Substitutions in a minibinder against a biotin/lipoyl-containing protein

The target was a biotin/lipoyl-containing protein from Bacilli.

Target sequence: MPKEIFMPKLSSTMEIGTLLQWFKEEGDSVEIGEPLFEIMTDKINIEVEAYDDGVFLKKYYEADDQIPVNAVIGYIGEANEQVPSEPPAQSDEASSEDSGTSSPSEPYVSTEAAP

Starting binder sequence: NIILFIKTFKEYIKYIRRKYHRIRYIKKLEAQIEEKEEELKEEEKGEEEEEEIKELLAVLRQERERAIRNLARAIIMIKYNYYLMIIILKKILQ

A model of the two together, with the target as the first chain:
């Protein structure tokens, strides 16, 4: 099952983040702990790391796009795994995290794929 | 064999690149932490703004700790792959 990549909520007042760059391209191998993308708010910039091994399957946004918190911005999974052509409205995985999660390196959670 | 040596060399180079990326990121985080610490000292801010700065500092500091751990892991992997290259090369030459 593919894993969602989503825009993390960095603070309790954050509603929108800006994607500054991707560090990976579709088709690239991804390892846990590798930087995946960089985001900016009006307050801080951080890099978001992969929480899953796999292939970078899909990106829905490009640099300079403004993206709502918790929006799905891409997928990681097995090669040839099917992913939606359009982003889902909101990440189910992001909704399961508490507000005020302090680590942006945990913006997506591998729920059913993590034994 | 020579194929295994080349694979190990690619891993070695990969982790060197990760090491330097993480060093730069740690420096960027430290600069942001300093900036937010200076903002926290300023007067003329409301209670909500002050709490936001503290929340952002917590995020930045946690990110710095995580990046430091990832740097340490990259250094270990560099040493590990270097050692493997030496072993494989000795077997090729013997």
């Amino acid at each position: 099952m593919p894993k969602e990549i989503f825009m993390p909520k960095l603070s309790s007042t954050m509603e929108i983040g800006t994607l500054l760059q991707w560090f990976k391209e579709e088709g690239d191998s991804v390892e846990i702990g590798e930087p995946l993308f960089e985001i900016m708010t009006d307050k801080i910039n951080i890099e978001v790391e992969a929480y899953d091994d796999g292939v970078f399957l899909k990106k829905y946004y490009e640099a300079d796009d403004q993206i709502p918190v918790n929006a799905v911005i891409g997928y990681i999974g097995e090669a040839n795994e099917q992913v939606p052509s359009e982003p889902p409205a909101q990440s189910d995985e992001a909704s399961s995290e508490d507000s005020g999660t302090s680590s942006p390196s945990e913006p997506y959670v591998s729920t059913e794929a993590a034994p | 064999n020579i194929i295994l040596f080349i694979k190990t060399f690619k891993e070695y180079i990969k982790y060197i690149r990760r090491k330097y990326h993480r060093i730069r990121y740690i420096k960027k985080l430290e600069a942001q932490i300093e900036e937010k610490e200076e903002e926290l000292k300023e007067e003329e801010k409301g209670e909500e703004e002050e709490e936001e700065i503290k929340e952002l500092l917590a995020v930045l500091r946690q990110e710095r700790e995580r990046a430091i751990r990832n740097l340490a892991r990259a250094i270990i992997m560099i040493k590990y792959n270097y050692y493997l290259m030496i072993i494989i090369l000795k077997k090729i030459l013997q």

All structures and binding outcomes here were computed, with no experimental measurement behind them.

Introducing p.Arg18Gln + p.Val59Tyr gave looser predicted binding than the parent (the best design so far, here the starting binder). In helix 1, Arg18 had formed salt bridges with target Glu31 and Glu34, whereas neutral Gln18 only hydrogen-bonded to Glu34. In helix 2, Tyr59 filled in against target Leu10, Ile44 and Ile46, but the added packing did not yield a net gain.

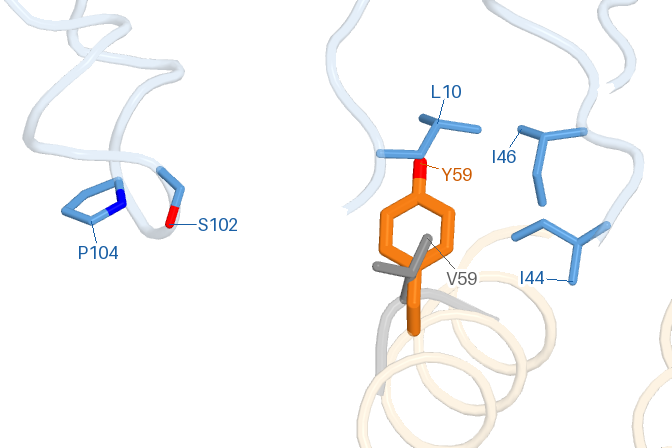
Binder p.Val59Tyr near target Leu10, Ile44 and Ile46, with the old side chain gray, the new one orange and target residues blue. Dashes in these pictures mark polar contacts in a single prediction; the text follows the consensus of the predictions, so the two can differ.

The pair p.Leu60Phe + p.Gln62Leu likely made a much looser binder than the parent. No reliable complex emerged, so the new contacts were unknown. Binder Leu60 had rested on target Ile44, while Gln62 had no stable partner. A rigid ring at position 60 may have fitted poorly.

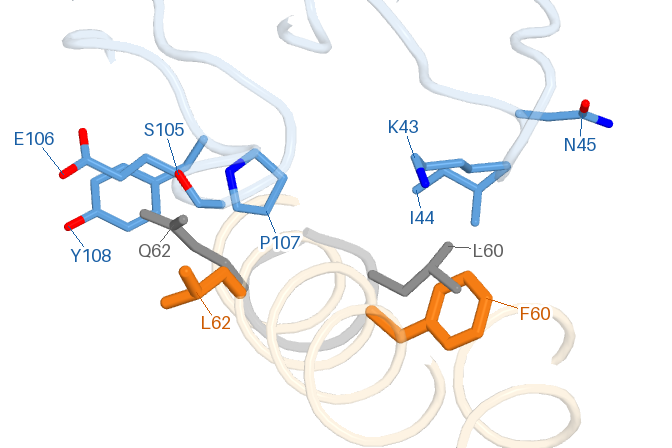
Binder p.Leu60Phe + p.Gln62Leu near target Lys43, Ile44 and Asn45.

With p.Leu29Phe + p.Glu52Leu included, the binder was predicted to fall far short of the parent. Its placement on the target was uncertain. Binder Leu29 had only grazed target Ile46, and Glu52 had made a hydrogen bond to target Thr13 that a leucine side chain could not supply.

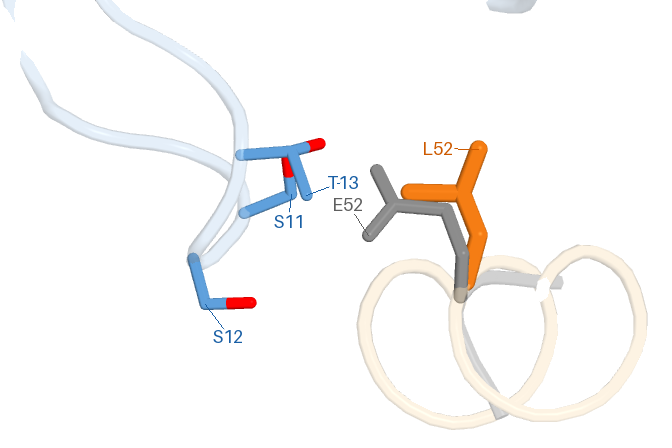
Binder p.Glu52Leu beside target Ser11, Ser12 and Thr13.

Mutant p.Tyr25Lys + p.Glu63Tyr was annotated as lowering predicted affinity. Binder Tyr25 had lain against Ile46 and Glu47 of a target strand, hydrogen-bonding to the Glu47 backbone. Lys25 kept that bond and added a salt bridge to target Glu49, while Tyr63 took up packing on Ile46. Binder His21 lost its packing on Glu47, so the new contacts may have come at a neighbor's expense.

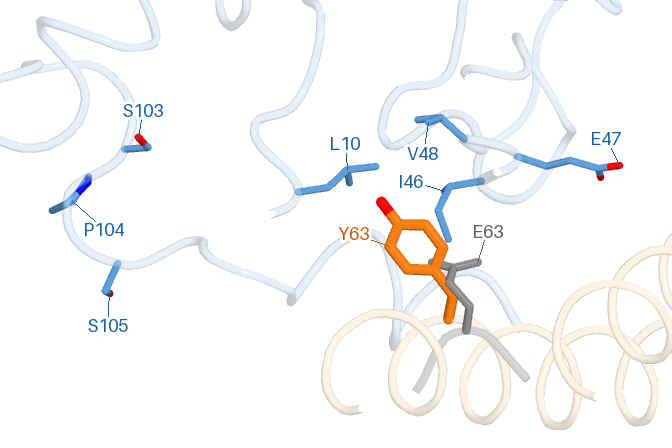
Binder p.Glu63Tyr near target Leu10, Ile46 and Glu47.

Introducing p.Tyr25Phe + p.Glu55Gly loosened predicted binding sharply. Lacking the hydroxyl, binder Phe25 still leaned on target Glu47 but lost the backbone hydrogen bond. Gly55 gave up the contacts of Glu55 with target loop residues Ser11 and Ser12, and the bond from binder Glu52 to target Thr13 also disappeared. Polar anchoring thus suffered on both helices, and glycine may also have destabilized helix 2.

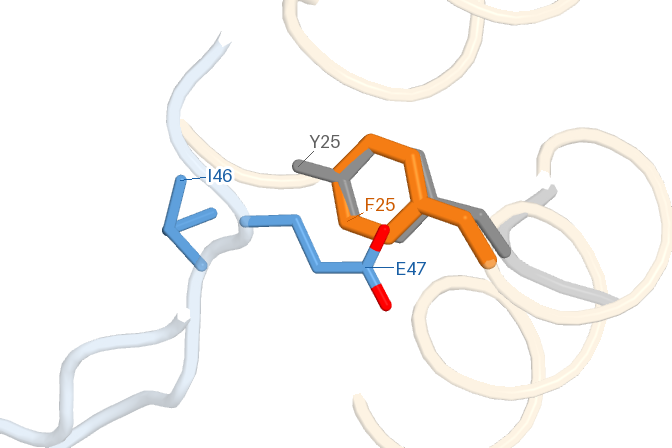
Binder p.Tyr25Phe beside target Ile46 and Glu47.

The pair p.Lys28His + p.Glu55Tyr likely made a looser binder than the parent. Binder His28 did not maintain the salt bridge from Lys28 to target Glu38. Tyr55 still lay against target Ser11 but lost the hydrogen bonds to Ser12, suggesting that a carboxylate suited this polar loop better than a ring.

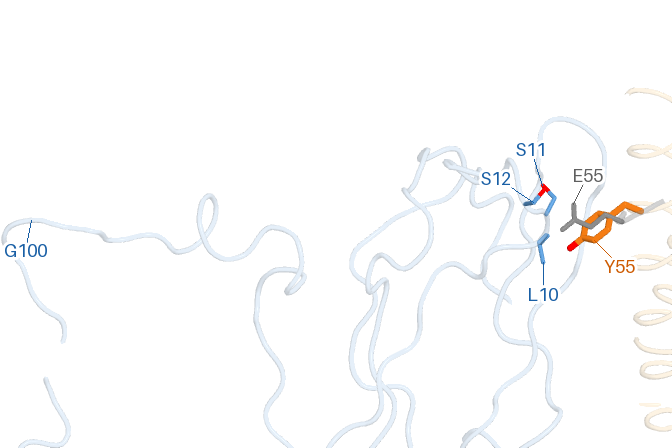
Binder p.Glu55Tyr near target Leu10, Ser11 and Ser12.

With p.Tyr25His + p.Lys28Met included, the binder was expected to underperform the parent by a wide margin. Binder His25 touched target Glu47 without bonding to its backbone, perhaps for lack of reach. Met28 traded the salt bridge with target Glu38 for packing on Asn45. Either polar loss could have contributed.

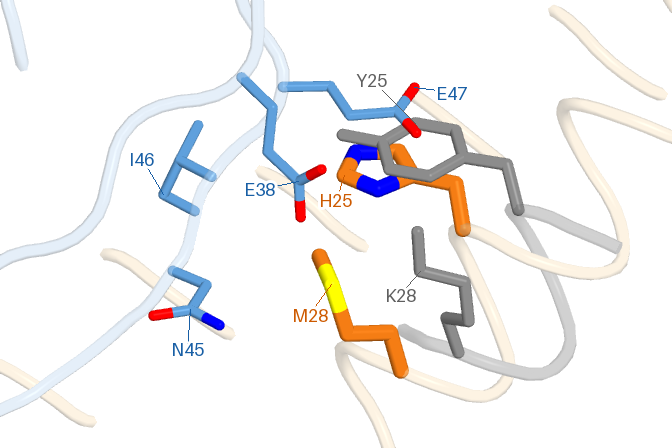
Binder p.Tyr25His + p.Lys28Met near target Glu38, Asn45, Ile46 and Glu47.

Mutant p.Tyr25Ser + p.Leu56Lys was annotated as strongly lowering predicted affinity. It yielded no trustworthy binding arrangement. Serine was probably too short to stand in for binder Tyr25, and Lys56 put a positive charge where leucine had nestled against target Lys43 and Ile44.

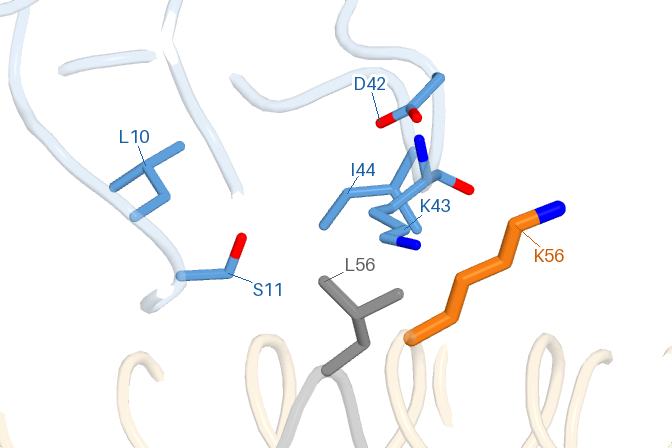
Binder p.Leu56Lys near target Asp42, Lys43 and Ile44.

Introducing p.Gln62Thr + p.Arg66Val left predicted binding about steady, and the parent was retained. Binder position 62 had no lasting target contact in either form. Val66 only brushed target Glu49, so the salt bridge made there by Arg66 appeared dispensable in this setting.

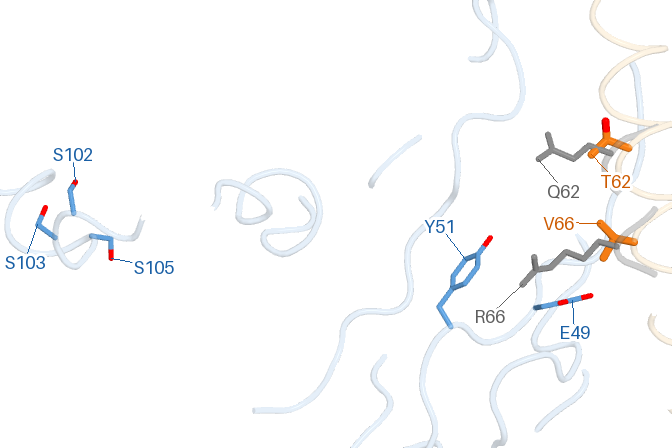
Binder p.Gln62Thr + p.Arg66Val near target Glu49 and Tyr51.

The pair p.Lys36Glu + p.Leu60Tyr likely made a looser binder than the parent. Binder Glu36 lost the hydrogen bond from Lys36 to the target Lys43 backbone. Tyr60 bonded to the backbones of target Lys43 and Asn45 and packed against Ile44 and Ile46. However, binder Gln32 lost its own bond to Asn45, and His21 left target Pro35, hinting that the larger ring disturbed the existing fit.

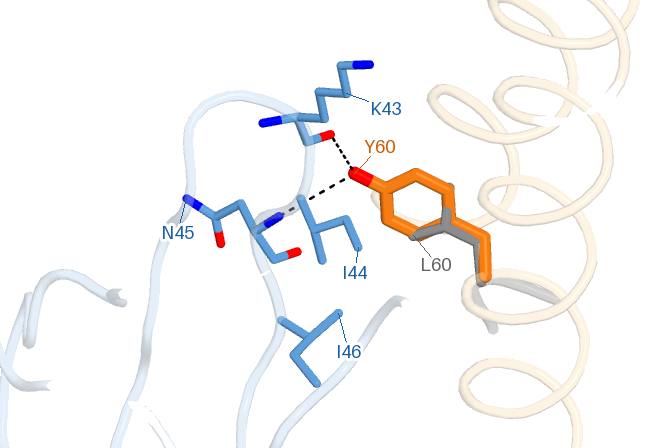
Binder p.Leu60Tyr beside target Lys43, Ile44, Asn45 and Ile46.

With p.Arg18Leu + p.Lys36Leu included, the binder was predicted to outbind the parent, and this mutant became the new parent. Binder Leu18 exchanged the salt bridges to target Glu31 and Glu34 for packing on Pro35, whose nonpolar ring plausibly suited leucine. Leu36 gave up the backbone bond to target Lys43, while binder Glu39 gained a salt bridge to that lysine. The benefit could not be assigned to either substitution alone.

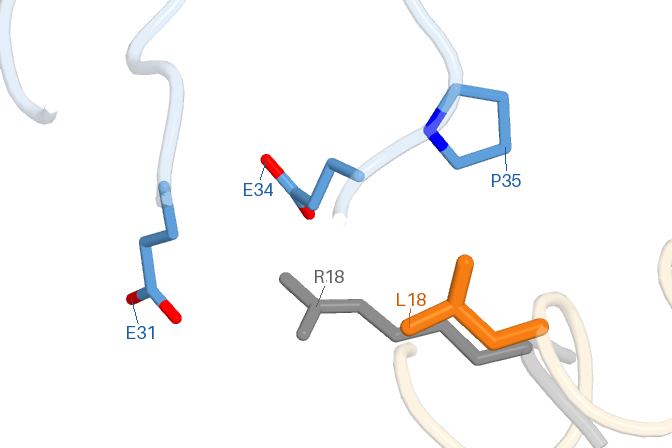
Binder p.Arg18Leu near target Glu31, Glu34 and Pro35.

Mutant p.Gln32Lys + p.Glu63Met was annotated as strongly lowering predicted affinity. Binder Lys32 preserved the contacts with target Asn45, and Met63 lay against target Ile46 as Glu63 had in this parent, so local contacts did not explain the drop. The binder as a whole shifted, taking Leu18 off target Pro35 and His21 off target Phe23.

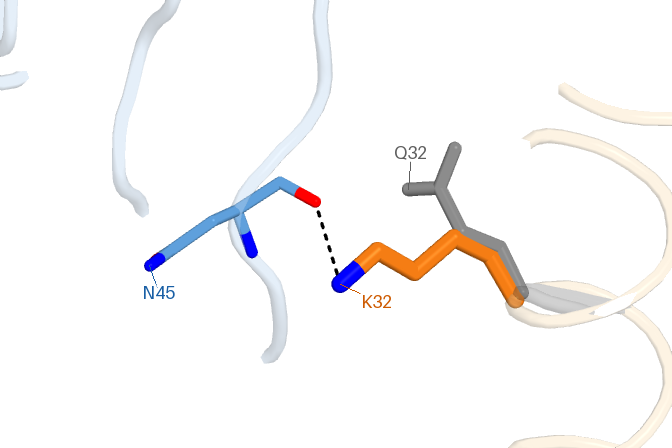
Binder p.Gln32Lys beside target Asn45, with the old binder superimposed on the new pose.

Introducing p.Gln32Leu + p.Leu60Ile gave much looser predicted binding. Both new binder residues packed against target Ile44, but Leu32 could not reproduce the hydrogen bond from Gln32 to the target Asn45 backbone. The salt bridge between binder Glu39 and target Lys43 also vanished. Nonpolar contact seemed a poor replacement for a donor along this strand.

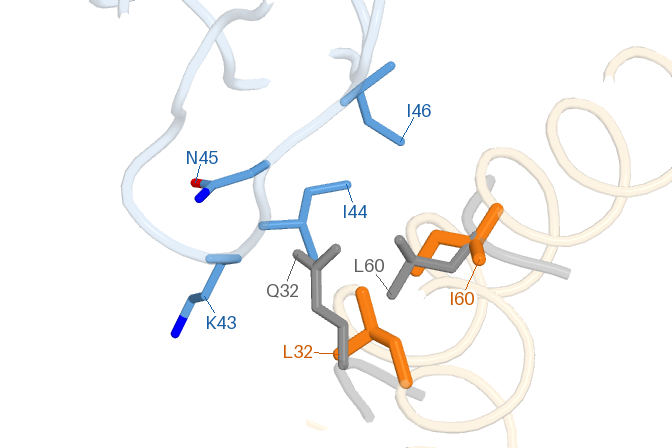
Binder p.Gln32Leu + p.Leu60Ile near target Lys43, Ile44, Asn45 and Ile46.

The pair p.Tyr25Arg + p.Glu63Trp likely made a far looser binder than the parent. Binder Arg25 kept the bond to the target Glu47 backbone and formed a salt bridge with target Glu49, while Trp63 reached target Leu10 as well as Ile46. Yet the binder moved, and its Leu18 and His21 lost their packing on target Pro35 and Phe23, which may have outweighed those gains.

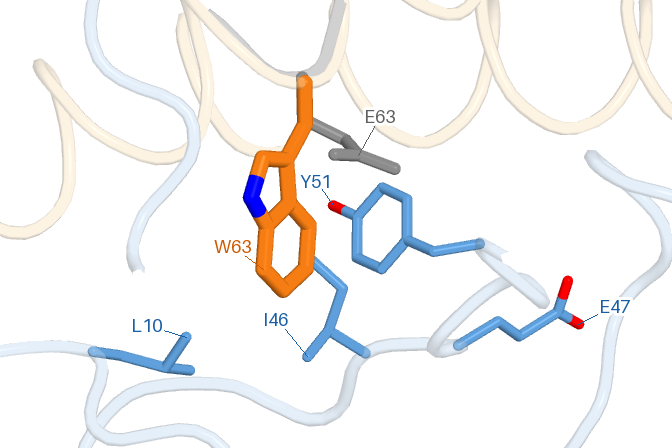
Binder p.Glu63Trp near target Leu10, Ile46 and Glu47, with the old binder superimposed on the new pose.

With p.Arg22Leu + p.Tyr25Arg included, the binder was predicted to trail the parent by a long way. Binder Leu22 lost the hydrogen bond from Arg22 to the target Gly33 backbone. Arg25 again paired with target Glu49, and again the binder shifted and lost the packing on target Pro35 and Phe23. This repetition suggested that a backbone bond alone did not replace the tyrosine ring.

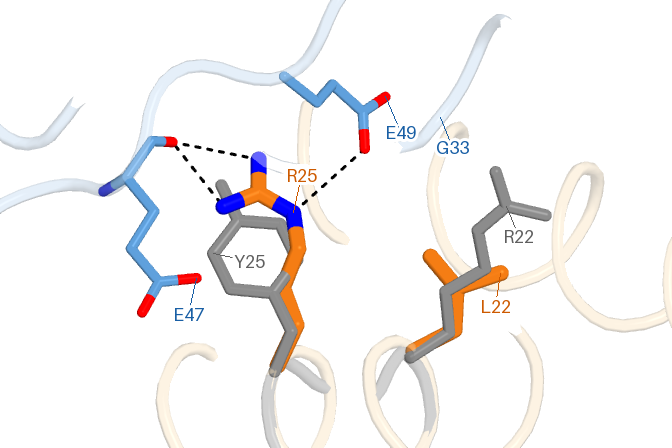
Binder p.Arg22Leu + p.Tyr25Arg near target Gly33, Glu47 and Glu49, with the old binder superimposed on the new pose.

Mutant p.His21Lys + p.Leu56Ser was annotated as lowering predicted affinity. Binder His21 had fitted against target Phe23, Pro35 and Glu47, hydrogen-bonding to the last, whereas Lys21 merely skimmed Pro35. Small, polar Ser56 hardly reached target Lys43 and Ile44. Each helix therefore lost close packing, a plausible cause of the decline.

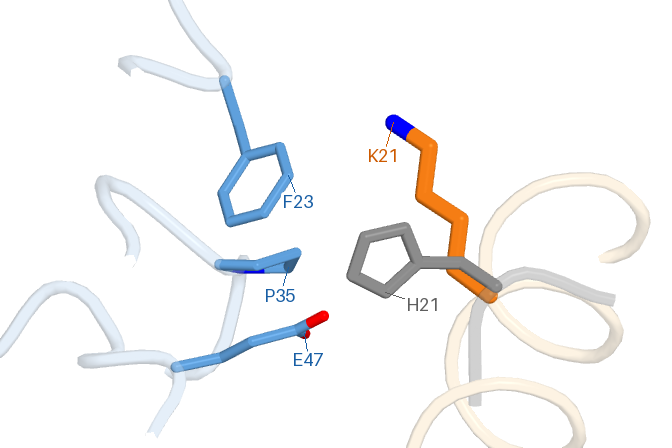
Binder p.His21Lys near target Phe23, Pro35 and Glu47.

Introducing p.Arg22Leu + p.Arg66Glu gave far looser predicted binding. No dependable complex was obtained. Leucine removed the binder's donor to the target Gly33 backbone, and Glu66 placed a negative charge where arginine had paired with target Glu49. Since valine had been tolerated at position 66, repulsion seemed a likelier contributor than the missing salt bridge.

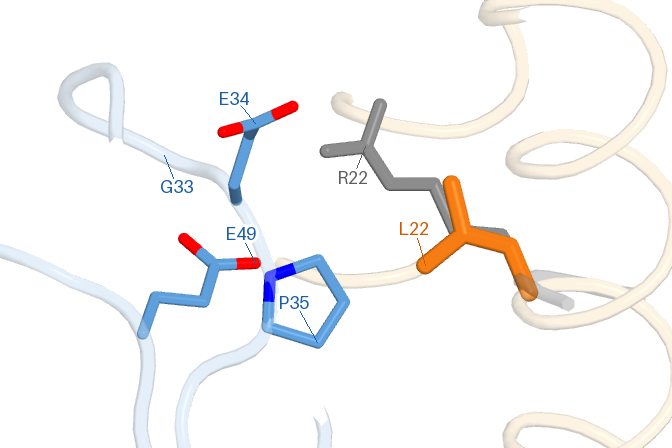
Binder p.Arg22Leu near target Gly33, Pro35 and Glu49, with the mutant superimposed on the parent's pose.

The pair p.Glu63Ser + p.Ile87Val likely made a tighter binder than the parent, and both substitutions were carried forward. Binder Ser63 kept the contact with target Ile46, while position 87 stayed out of the interface. Binder Arg22 left target Gly33 to lie against Pro35 and form salt bridges with target Glu47 and Glu49. Removing a carboxylate near this acidic strand may have allowed the rearrangement, although p.Glu63Ser was never tested alone.

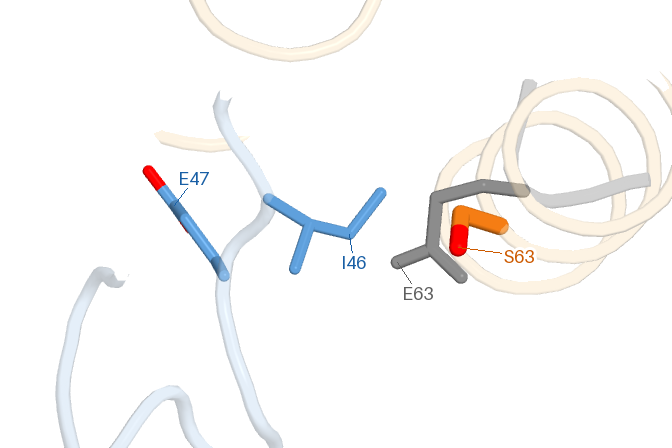
Binder p.Glu63Ser beside target Ile46 and Glu47.

With p.Arg22Tyr + p.Leu29Phe included, the binder was expected to underperform the parent. Binder Tyr22 bonded to the target Gly33 backbone but gave up the salt bridges with target Glu47 and Glu49, and Tyr25 lost its bond to the Glu47 backbone. Closer packing of Phe29 against target Ile46 apparently did not compensate.

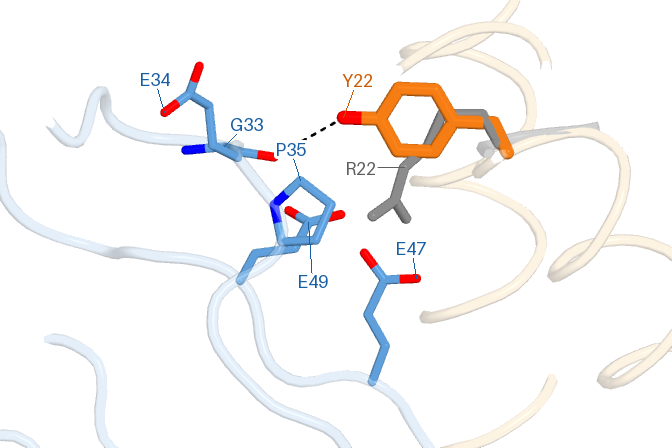
Binder p.Arg22Tyr near target Gly33, Pro35, Glu47 and Glu49.

The best design overall carried p.Arg18Leu + p.Lys36Leu + p.Glu63Ser + p.Ile87Val. It was predicted to bind far better than the starting binder, with a confidently modelled interface.

Final binder sequence: NIILFIKTFKEYIKYIRLKYHRIRYIKKLEAQIEELEEELKEEEKGEEEEEEIKELLAVLRQSRERAIRNLARAIIMIKYNYYLMIVILKKILQ

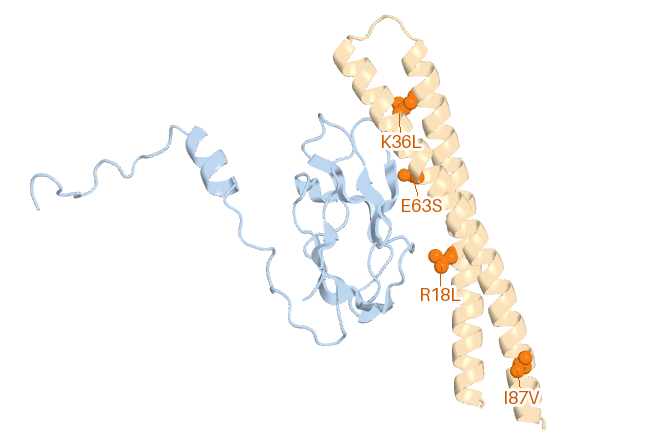
The whole final complex, with the target pale blue, the binder pale orange and the side chains that differ from the start as orange spheres.

Because substitutions came in pairs, preferences at single positions remained inferences. On helix 1, the predictions favored nonpolar Leu18 against target Pro35, the His21 ring against target Phe23, Pro35 and Glu47, and positive Arg22 between target Glu47 and Glu49. They favored Tyr25, offering both a ring and a donor to the target Glu47 backbone, and neutral, polar Gln32 at the target Asn45 backbone. Around these, binder Lys14 and Arg73 paired with target Glu31, and binder Glu39 with target Lys43.

On helix 2, the predictions favored hydrogen-bonding glutamates at positions 52 and 55 for the target's Ser11 to Thr13 loop, leucines at 56 and 60 against target Ile44, and a small, uncharged residue at 63 beside target Ile46. They argued against replacing binder Tyr25 or Arg22, against bulky side chains at binder positions 60 and 63, and against an acid facing target Glu49. Extra contacts did not pay off when they came with the loss of packing on target Phe23 and Pro35.